Methionine and tryptophan side chains lie close to arginines at this site on an Actinomycetes deazaflavin-dependent oxidoreductase of the nitroreductase family, so a binder had to cover greasy surface while accommodating positive charge beside it. Nothing was tested at the bench: all structures and effects on binding were computed.

The target sequence was: MAERSAGTAREMNAEMTARLLAGPPQPLEEGGLALRVLHVPGRRSGRPQRTPLGVTRLDGHDYLVSPEPGRDWVRNVEAAGGCELLAGGTRDARRAVRASGAEAARAVARYLANTRAPWVLSRFPVPAGATPEEVEPHLAALAVFRLEPGSGGGR

The starting design, an 80-residue minibinder, was: SKELALAFVEFVNEYEDASEKEKDQFHEHLTELISEGVKKLEPGDEELFSMLRFVLKNLLKLFPEKRTEKVEEAIKVLLN

A model of the two together, with the target as the first chain:
């Protein structure tokens, strides 16, 4: 029963990856969110993994936000200490540093402000519109990375 | 649109671990976004059309029993 769903998820990821790589990069502006393809080696296999996901820009920094710290992509980024962001013909190498405190809380609040999907919001321990101060006590249940320019990084 | 693409990406990322209640919420929300997109669809907007079709086809595959009025309307516009 679940076997078909797993194959479908792989197909959906592959199609979204192909769409994001074929088209121009979505604009990423201060306070906004844009889709990129996350490219990082699998922590166990070493093989490249590609995952479409949203990148949040706030205060001149880019962030990845997850309500689930145990996700494969989260663990892979943690193990690699970085990733590449792919879109169109662009490969943008980044270092990834776990963010904490008020910075991470602001990134989460900004991410939540840019999504309207109720089921996504329900996975977070705060409601939509939560202030960074309301988010901060819950950061242990979340994952936030600040992405920094890597060696030879580009857009 | 950017909103539809983001919602779908987040859906794919969460689908395998979602409860049946959460899957119902996925279907409802994505259906609403498809309906909104169909209303905004203009002749020659190939990118939006392609994305709406792709999301709809996947919803039909994953939720074959959920043939709501909005889903049926979307089928008529996007698949016929």
């Amino acid at each position: 029963m679940a076997e078909r769903s797993a194959g479908t998820a792989r197909e959906m990821n592959a199609e979204m990856t192909a769409r994001l790589l074929a088209g121009p990069p979505q604009p990423l502006e201060e306070g906004g969110l844009a889709l990129r393809v996350l490219h990082v080696p699998g922590r166990r296999s070493g093989r490249p993994q590609r995952t479409p996901l949203g990148v949040t820009r706030l205060d001149g920094h880019d962030y990845l936000v997850s309500p689930e710290p145990g996700r494969d992509w989260v663990r892979n980024v943690e193990a690699a200490g970085g990733c590449e962001l792919l879109a169109g013909g662009t490969r943008d190498a980044r270092r990834a540093v776990r963010a904490s405190g008020a910075e991470a809380a602001r990134a989460v609040a900004r991410y939540l402000a840019n999504t309207r999907a109720p089921w996504v919001l329900s996975r977070f321990p705060v409601p939509a519109g939560a202030t960074p101060e309301e988010v901060e006590p819950h950061l242990a249940a979340l994952a936030v990375f600040r992405l920094e320019p890597g060696s030879g990084g580009g857009r | 649109s950017k909103e539809l693409a983001l919602a779908f990406v987040e859906f794919v990322n969460e689908y395998e671990d979602a409860s049946e209640k959460e899957k119902d919420q996925f279907h409802e929300h994505l259906t609403e976004l498809i309906s909104e997109g169909v209303k905004k669809l203009e002749p020659g907007d190939e990118e939006l059309f392609s994305m709406l079709r792709f999301v709809l086809k996947n919803l039909l595959k994953l939720f074959p029993e959920k043939r709501t009025e909005k889903v049926e309307e979307a089928i008529k516009v996007l698949l016929n």

The binder's first helix ran across the middle of the site, from target residues Q26 and L33 to R71. Its second helix faced the target's W119 and R123, and its third lay against the target helix carrying M12, M16 and R19.

The first design paired E10K in the first helix with A18S in the following loop, and ranked lower than the start. E10 had hydrogen-bonded to the target's Y111 and T115, whereas lysine only rested against W119 and V120. S18 gained a hydrogen bond to target R123. Reversing a charge near several arginines may have been unfavorable, but the effects of the two mutations could not be separated.

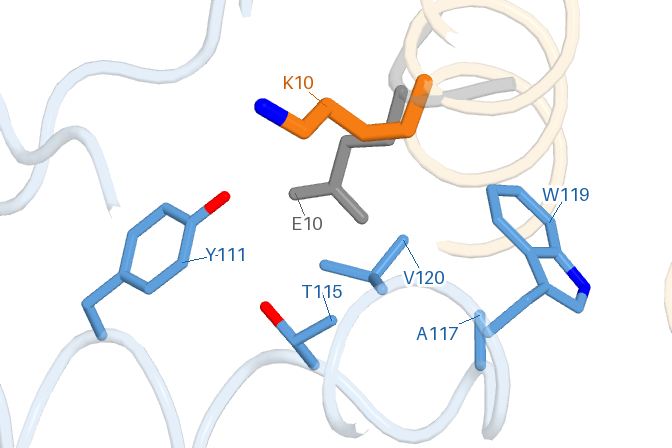
E10K is shown with the old side chain in gray, the new one in orange, and target residues including Y111, T115 and V120 in blue. The close-ups each come from a single predicted structure, whose polar contacts are dashed; some don't hold up in repeat predictions, and the text doesn't count them.

M51L, in the third helix, ranked level with the start, which remained the running best. Methionine had touched both M16 and R19 of the target. Leucine reached only R19, while the backbone of binder E47 gained a hydrogen bond to that arginine. A nonpolar side chain of similar size appeared sufficient here.

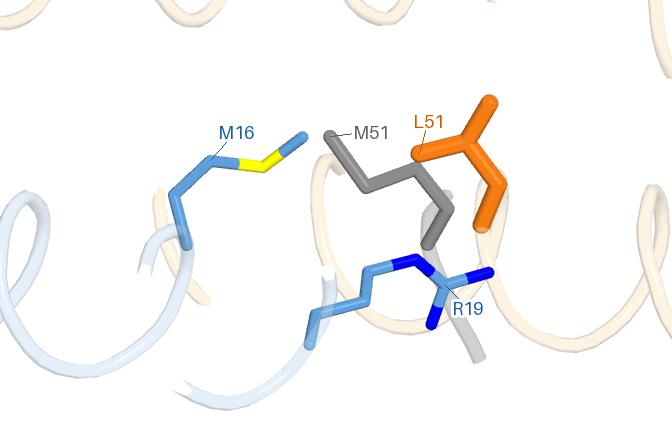
M51L is shown beside target residues M16 and R19.

The mutation E10T was expected neither to help nor to hurt. Threonine kept the contact with target V120 but gave up the hydrogen bonds to Y111 and T115. Those bonds therefore seemed dispensable, and their loss alone was an unlikely explanation for the earlier result with lysine.

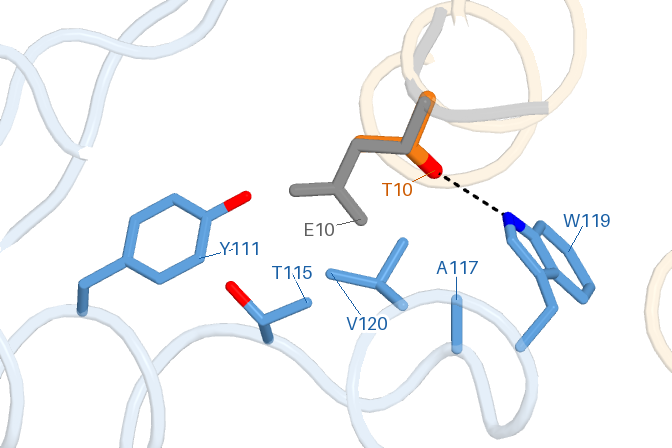
E10T is shown among target residues Y111, T115, W119 and V120.

E16G, in the loop after the first helix, left the ranking essentially unchanged. Glutamate had leaned on the target's A9, and glycine made no lasting contact. A charged side chain against a lone methyl group had probably contributed little.

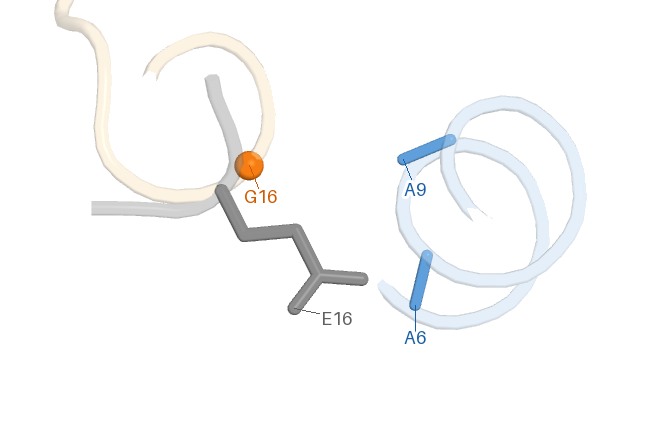
E16G is shown with target residues A6 and A9.

Reversing the same charge with E16K also ranked alongside the start. The contact with target A9 again disappeared, suggesting a position indifferent to charge. Both mutations at this position, like M51L, also lost the salt bridge from binder D17 to target R71 without evident cost.

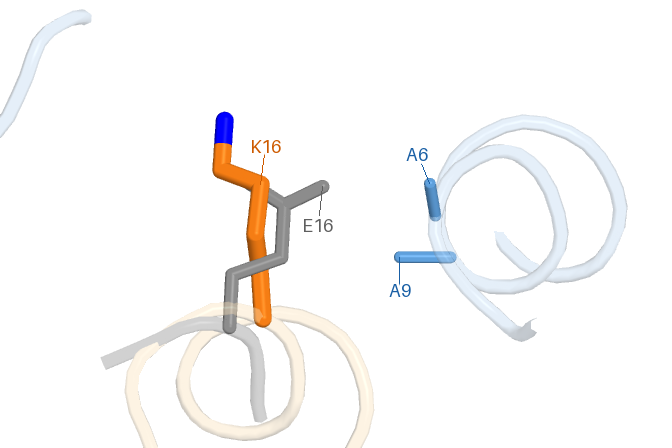
E16K is shown near A6 and A9 of the target.

The M51E design was expected to be a weaker binder. Although an acid might have paired with target R19, glutamate hardly reached it and lost methionine's contact with M16. Since leucine had also left M16 without penalty, the likelier causes were poorer packing along R19 and a charge placed in a partly nonpolar spot.

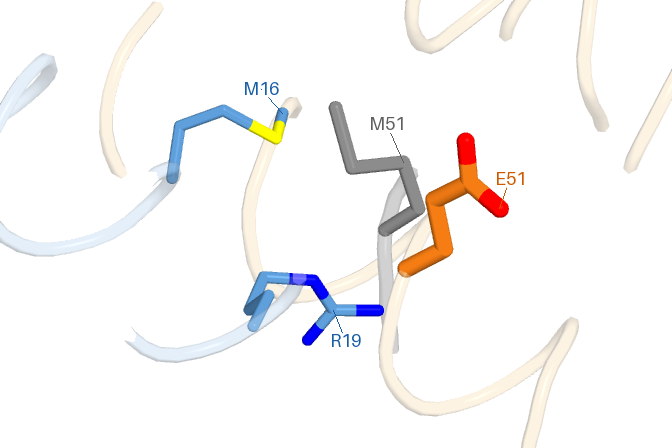
M51E is shown facing target residues M16 and R19.

In the loop, A18F ranked lower than the start. Alanine had only grazed target R123, while phenylalanine lay against both R123 and W119. However, binder E14 lost its salt bridge to R123, so the ring may have gained its surface at the expense of a more valuable charge pair.

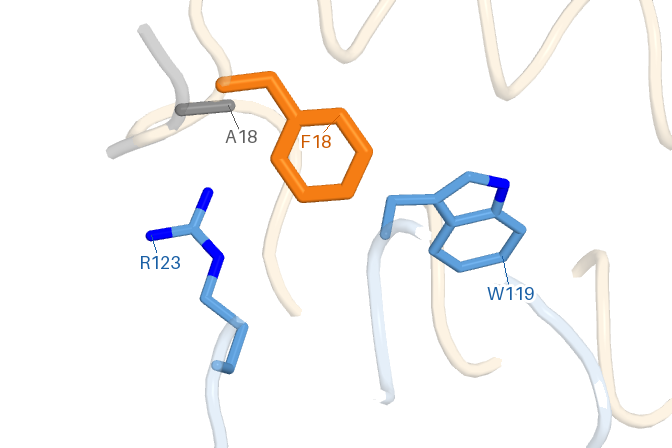
A18F is shown next to target residues W119 and R123.

F26K, in the second helix, was expected to be a far weaker binder. Lysine still touched target W119, but it put a charged group where an aromatic ring had met the indole. Along the binder's first helix, K2, E10 and N13 each lost a hydrogen bond to the target. The charge probably both mismatched the tryptophan and disturbed how the binder sat.

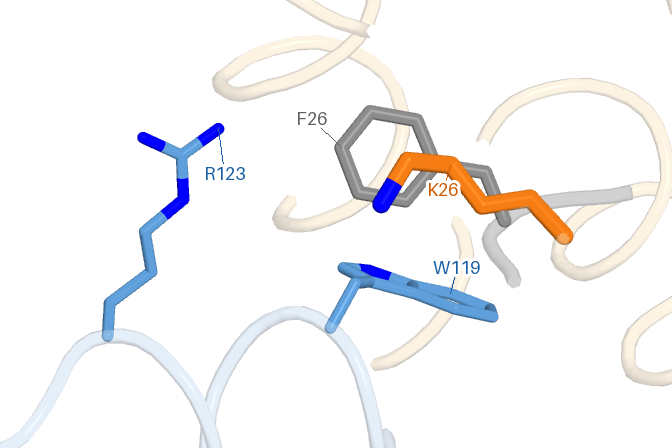
F26K is shown with the target's W119 and R123.

Enlarging position 51 with M51W was expected to hurt. Tryptophan touched target M16 and R19 just as methionine had, and binder K61 even gained a salt bridge to target E15. The contacts did not explain the result, although a bulky, rigid ring may simply have fitted less well.

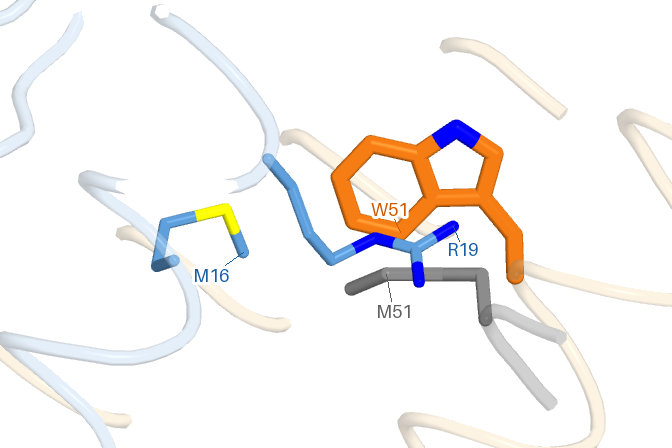
M51W is shown alongside target residues M16 and R19.

E14D, near the end of the first helix, ranked higher and became the running best. Aspartate kept glutamate's salt bridges to target R71 and R123, along with its packing against W119 and R123, and added a hydrogen bond to W119. Being one methylene shorter apparently placed the carboxylate where it could serve all three residues. Subsequent designs carried D14.

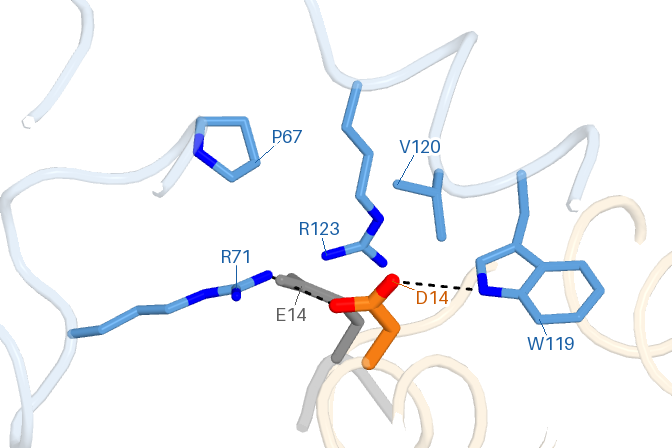
E14D is shown among target residues R71, W119 and R123.

On that background, E3V near the binder's N-terminus ranked lower. Glutamate had scarcely met target R116, and valine settled against it. At the helix's other end, D14 lost its hydrogen bond to target W119 and came near the like-charged E68. Either that shift or the removal of an acid near an arginine could have outweighed the new packing.

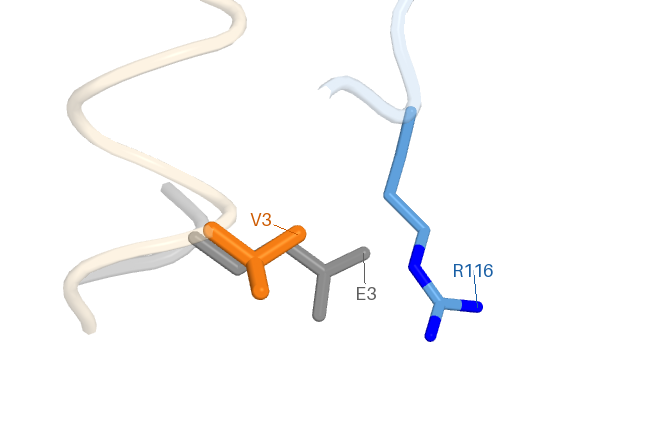
E3V is shown beside target residue R116.

A7L, one turn along the helix, was expected to hurt. Alanine had made only glancing contact with target W119, whereas leucine pressed against R116, A117 and W119. The hydrogen bond from D14 to W119 was lost, as was the contact between binder H29 and target A117. The larger side chain may have acted as a wedge in a closely fitting region.

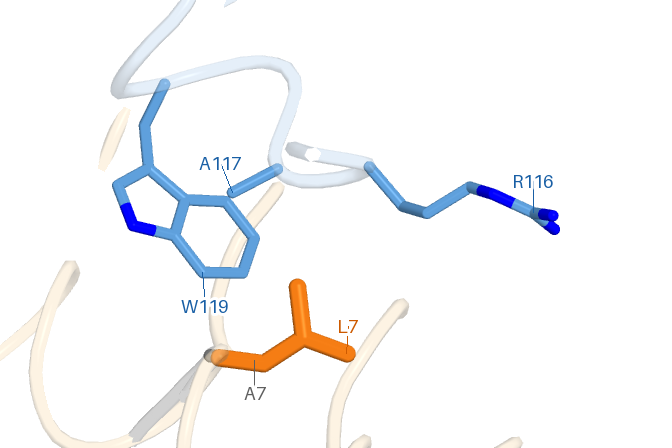
A7L is shown with target residues R116, A117 and W119.

With E22H in the second helix, the design was expected to be a weaker binder than the running best. Glutamate's salt bridge to target R123 gave way to simple packing and a hydrogen bond to S122, and binder D14 lost its hold on W119. A mostly neutral histidine seemed a poor substitute for an acid at this arginine.

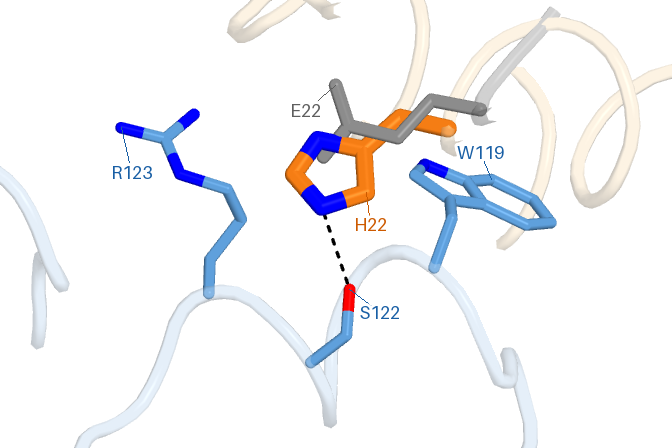
E22H is shown near target residues W119, S122 and R123.

L6N, in the first helix, was expected to help, and it joined E14D in the running best. Leucine had rested on target L33. Asparagine instead hydrogen-bonded to Q26 and touched L35, while binder E10 and Q25 gained contacts with target W119. Binder K2 lost its hydrogen bond to the backbone of target P27. An amide apparently suited this boundary between polar and nonpolar target residues better than a hydrocarbon did.

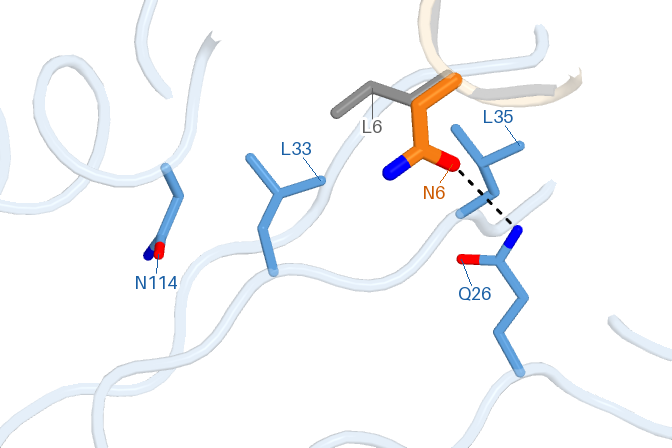
L6N is shown among target residues Q26, L33, L35 and N114.

The design combining V12I in the first helix with F26M in the second was expected to be a stronger binder, and both mutations were carried forward. Isoleucine kept valine's contacts with target M12 and N13 and extended to M16. Methionine lay against target W119, as phenylalanine had. The extra nonpolar contact at position 12 was a plausible source of the gain, but so was a more pliable fit at 26, and neither mutation was tried alone.

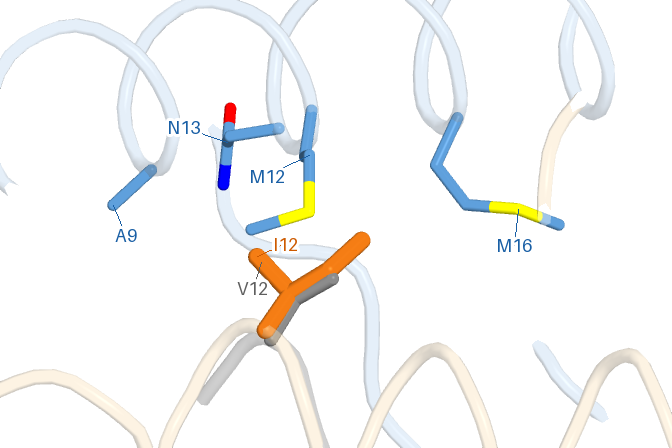
V12I is shown with target residues A9, M12, N13 and M16.

H29F, in the second helix, ranked about the same as the running best and was not kept. Phenylalanine retained histidine's contacts with target R116, P118 and W119 and added A117. Either ring seemed able to cover this patch.

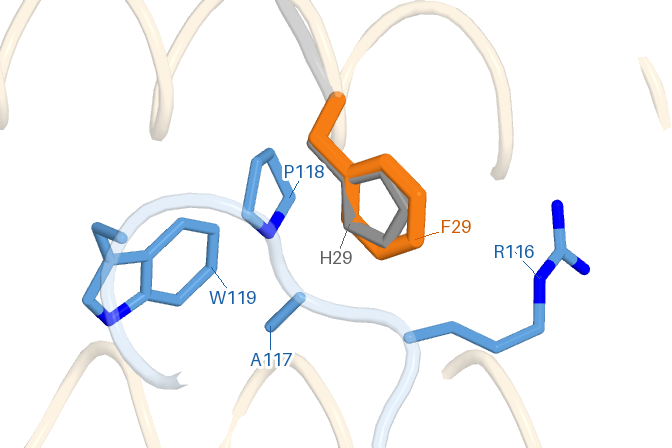
H29F is shown against target residues R116, A117, P118 and W119.

Y15F, at the end of the first helix, was expected to make little difference, so tyrosine stayed. Phenylalanine sat against target S5, which tyrosine had only brushed in the running best. Neither the hydroxyl nor the closer contact appeared to matter at this edge.

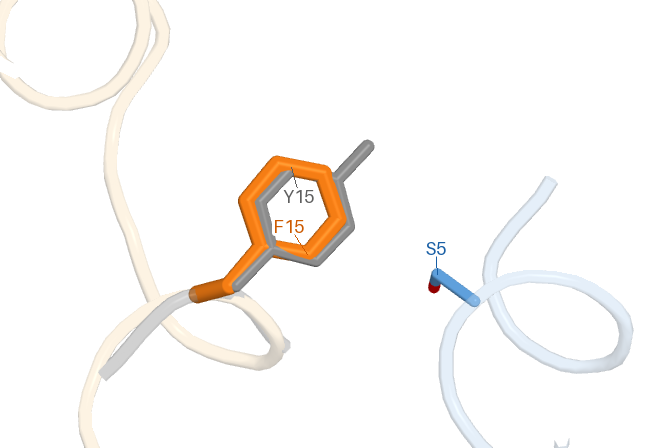
Y15F is shown beside target residue S5.

The best design overall carried L6N, V12I, E14D and F26M. It ranked far higher than the start, and its interface was predicted with confidence.

Its sequence was: SKELANAFVEFINDYEDASEKEKDQMHEHLTELISEGVKKLEPGDEELFSMLRFVLKNLLKLFPEKRTEKVEEAIKVLLN

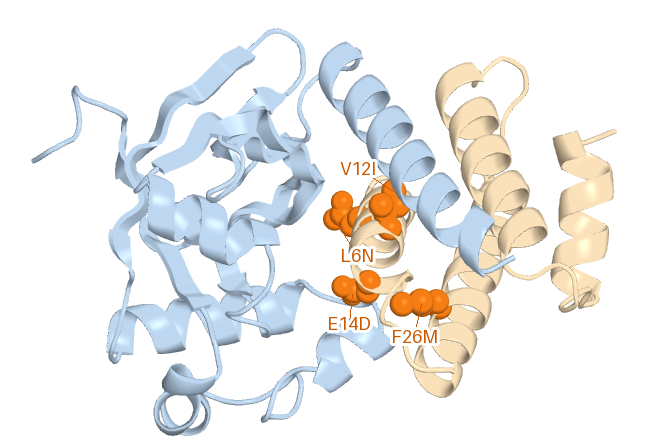
The final complex is shown with the target in pale blue, the binder in pale orange, and the side chains changed by L6N, V12I, E14D and F26M as orange spheres.

The predictions favored a binder that met the target's R71 and R123 with acids and gave W119 nonpolar cover. On the binder, that meant a short aspartate at 14, able to reach both arginines and the indole, a glutamate at 22, and a hydrophobic residue at 26. Along the target's M12, M16 and R19, they favored medium-sized nonpolar side chains: methionine or leucine at binder position 51, and isoleucine at 12, assessed only together with methionine at 26. Asparagine was preferred to leucine at 6, beside target Q26. Binder positions 15 and 29 accepted another ring, 16 accepted glycine or lysine, and 10 accepted threonine.

The predictions disfavored lysine at 26 most strongly, and also an acid or a large ring at 51 and the replacements tried for the acids at 3 and 22. Bulk at 7 or 18 added contacts yet ranked lower, each time alongside the loss of a polar bond from binder residue 14. Around the target's W119 and R123, preserving that acid's reach appeared to matter more than covering additional surface.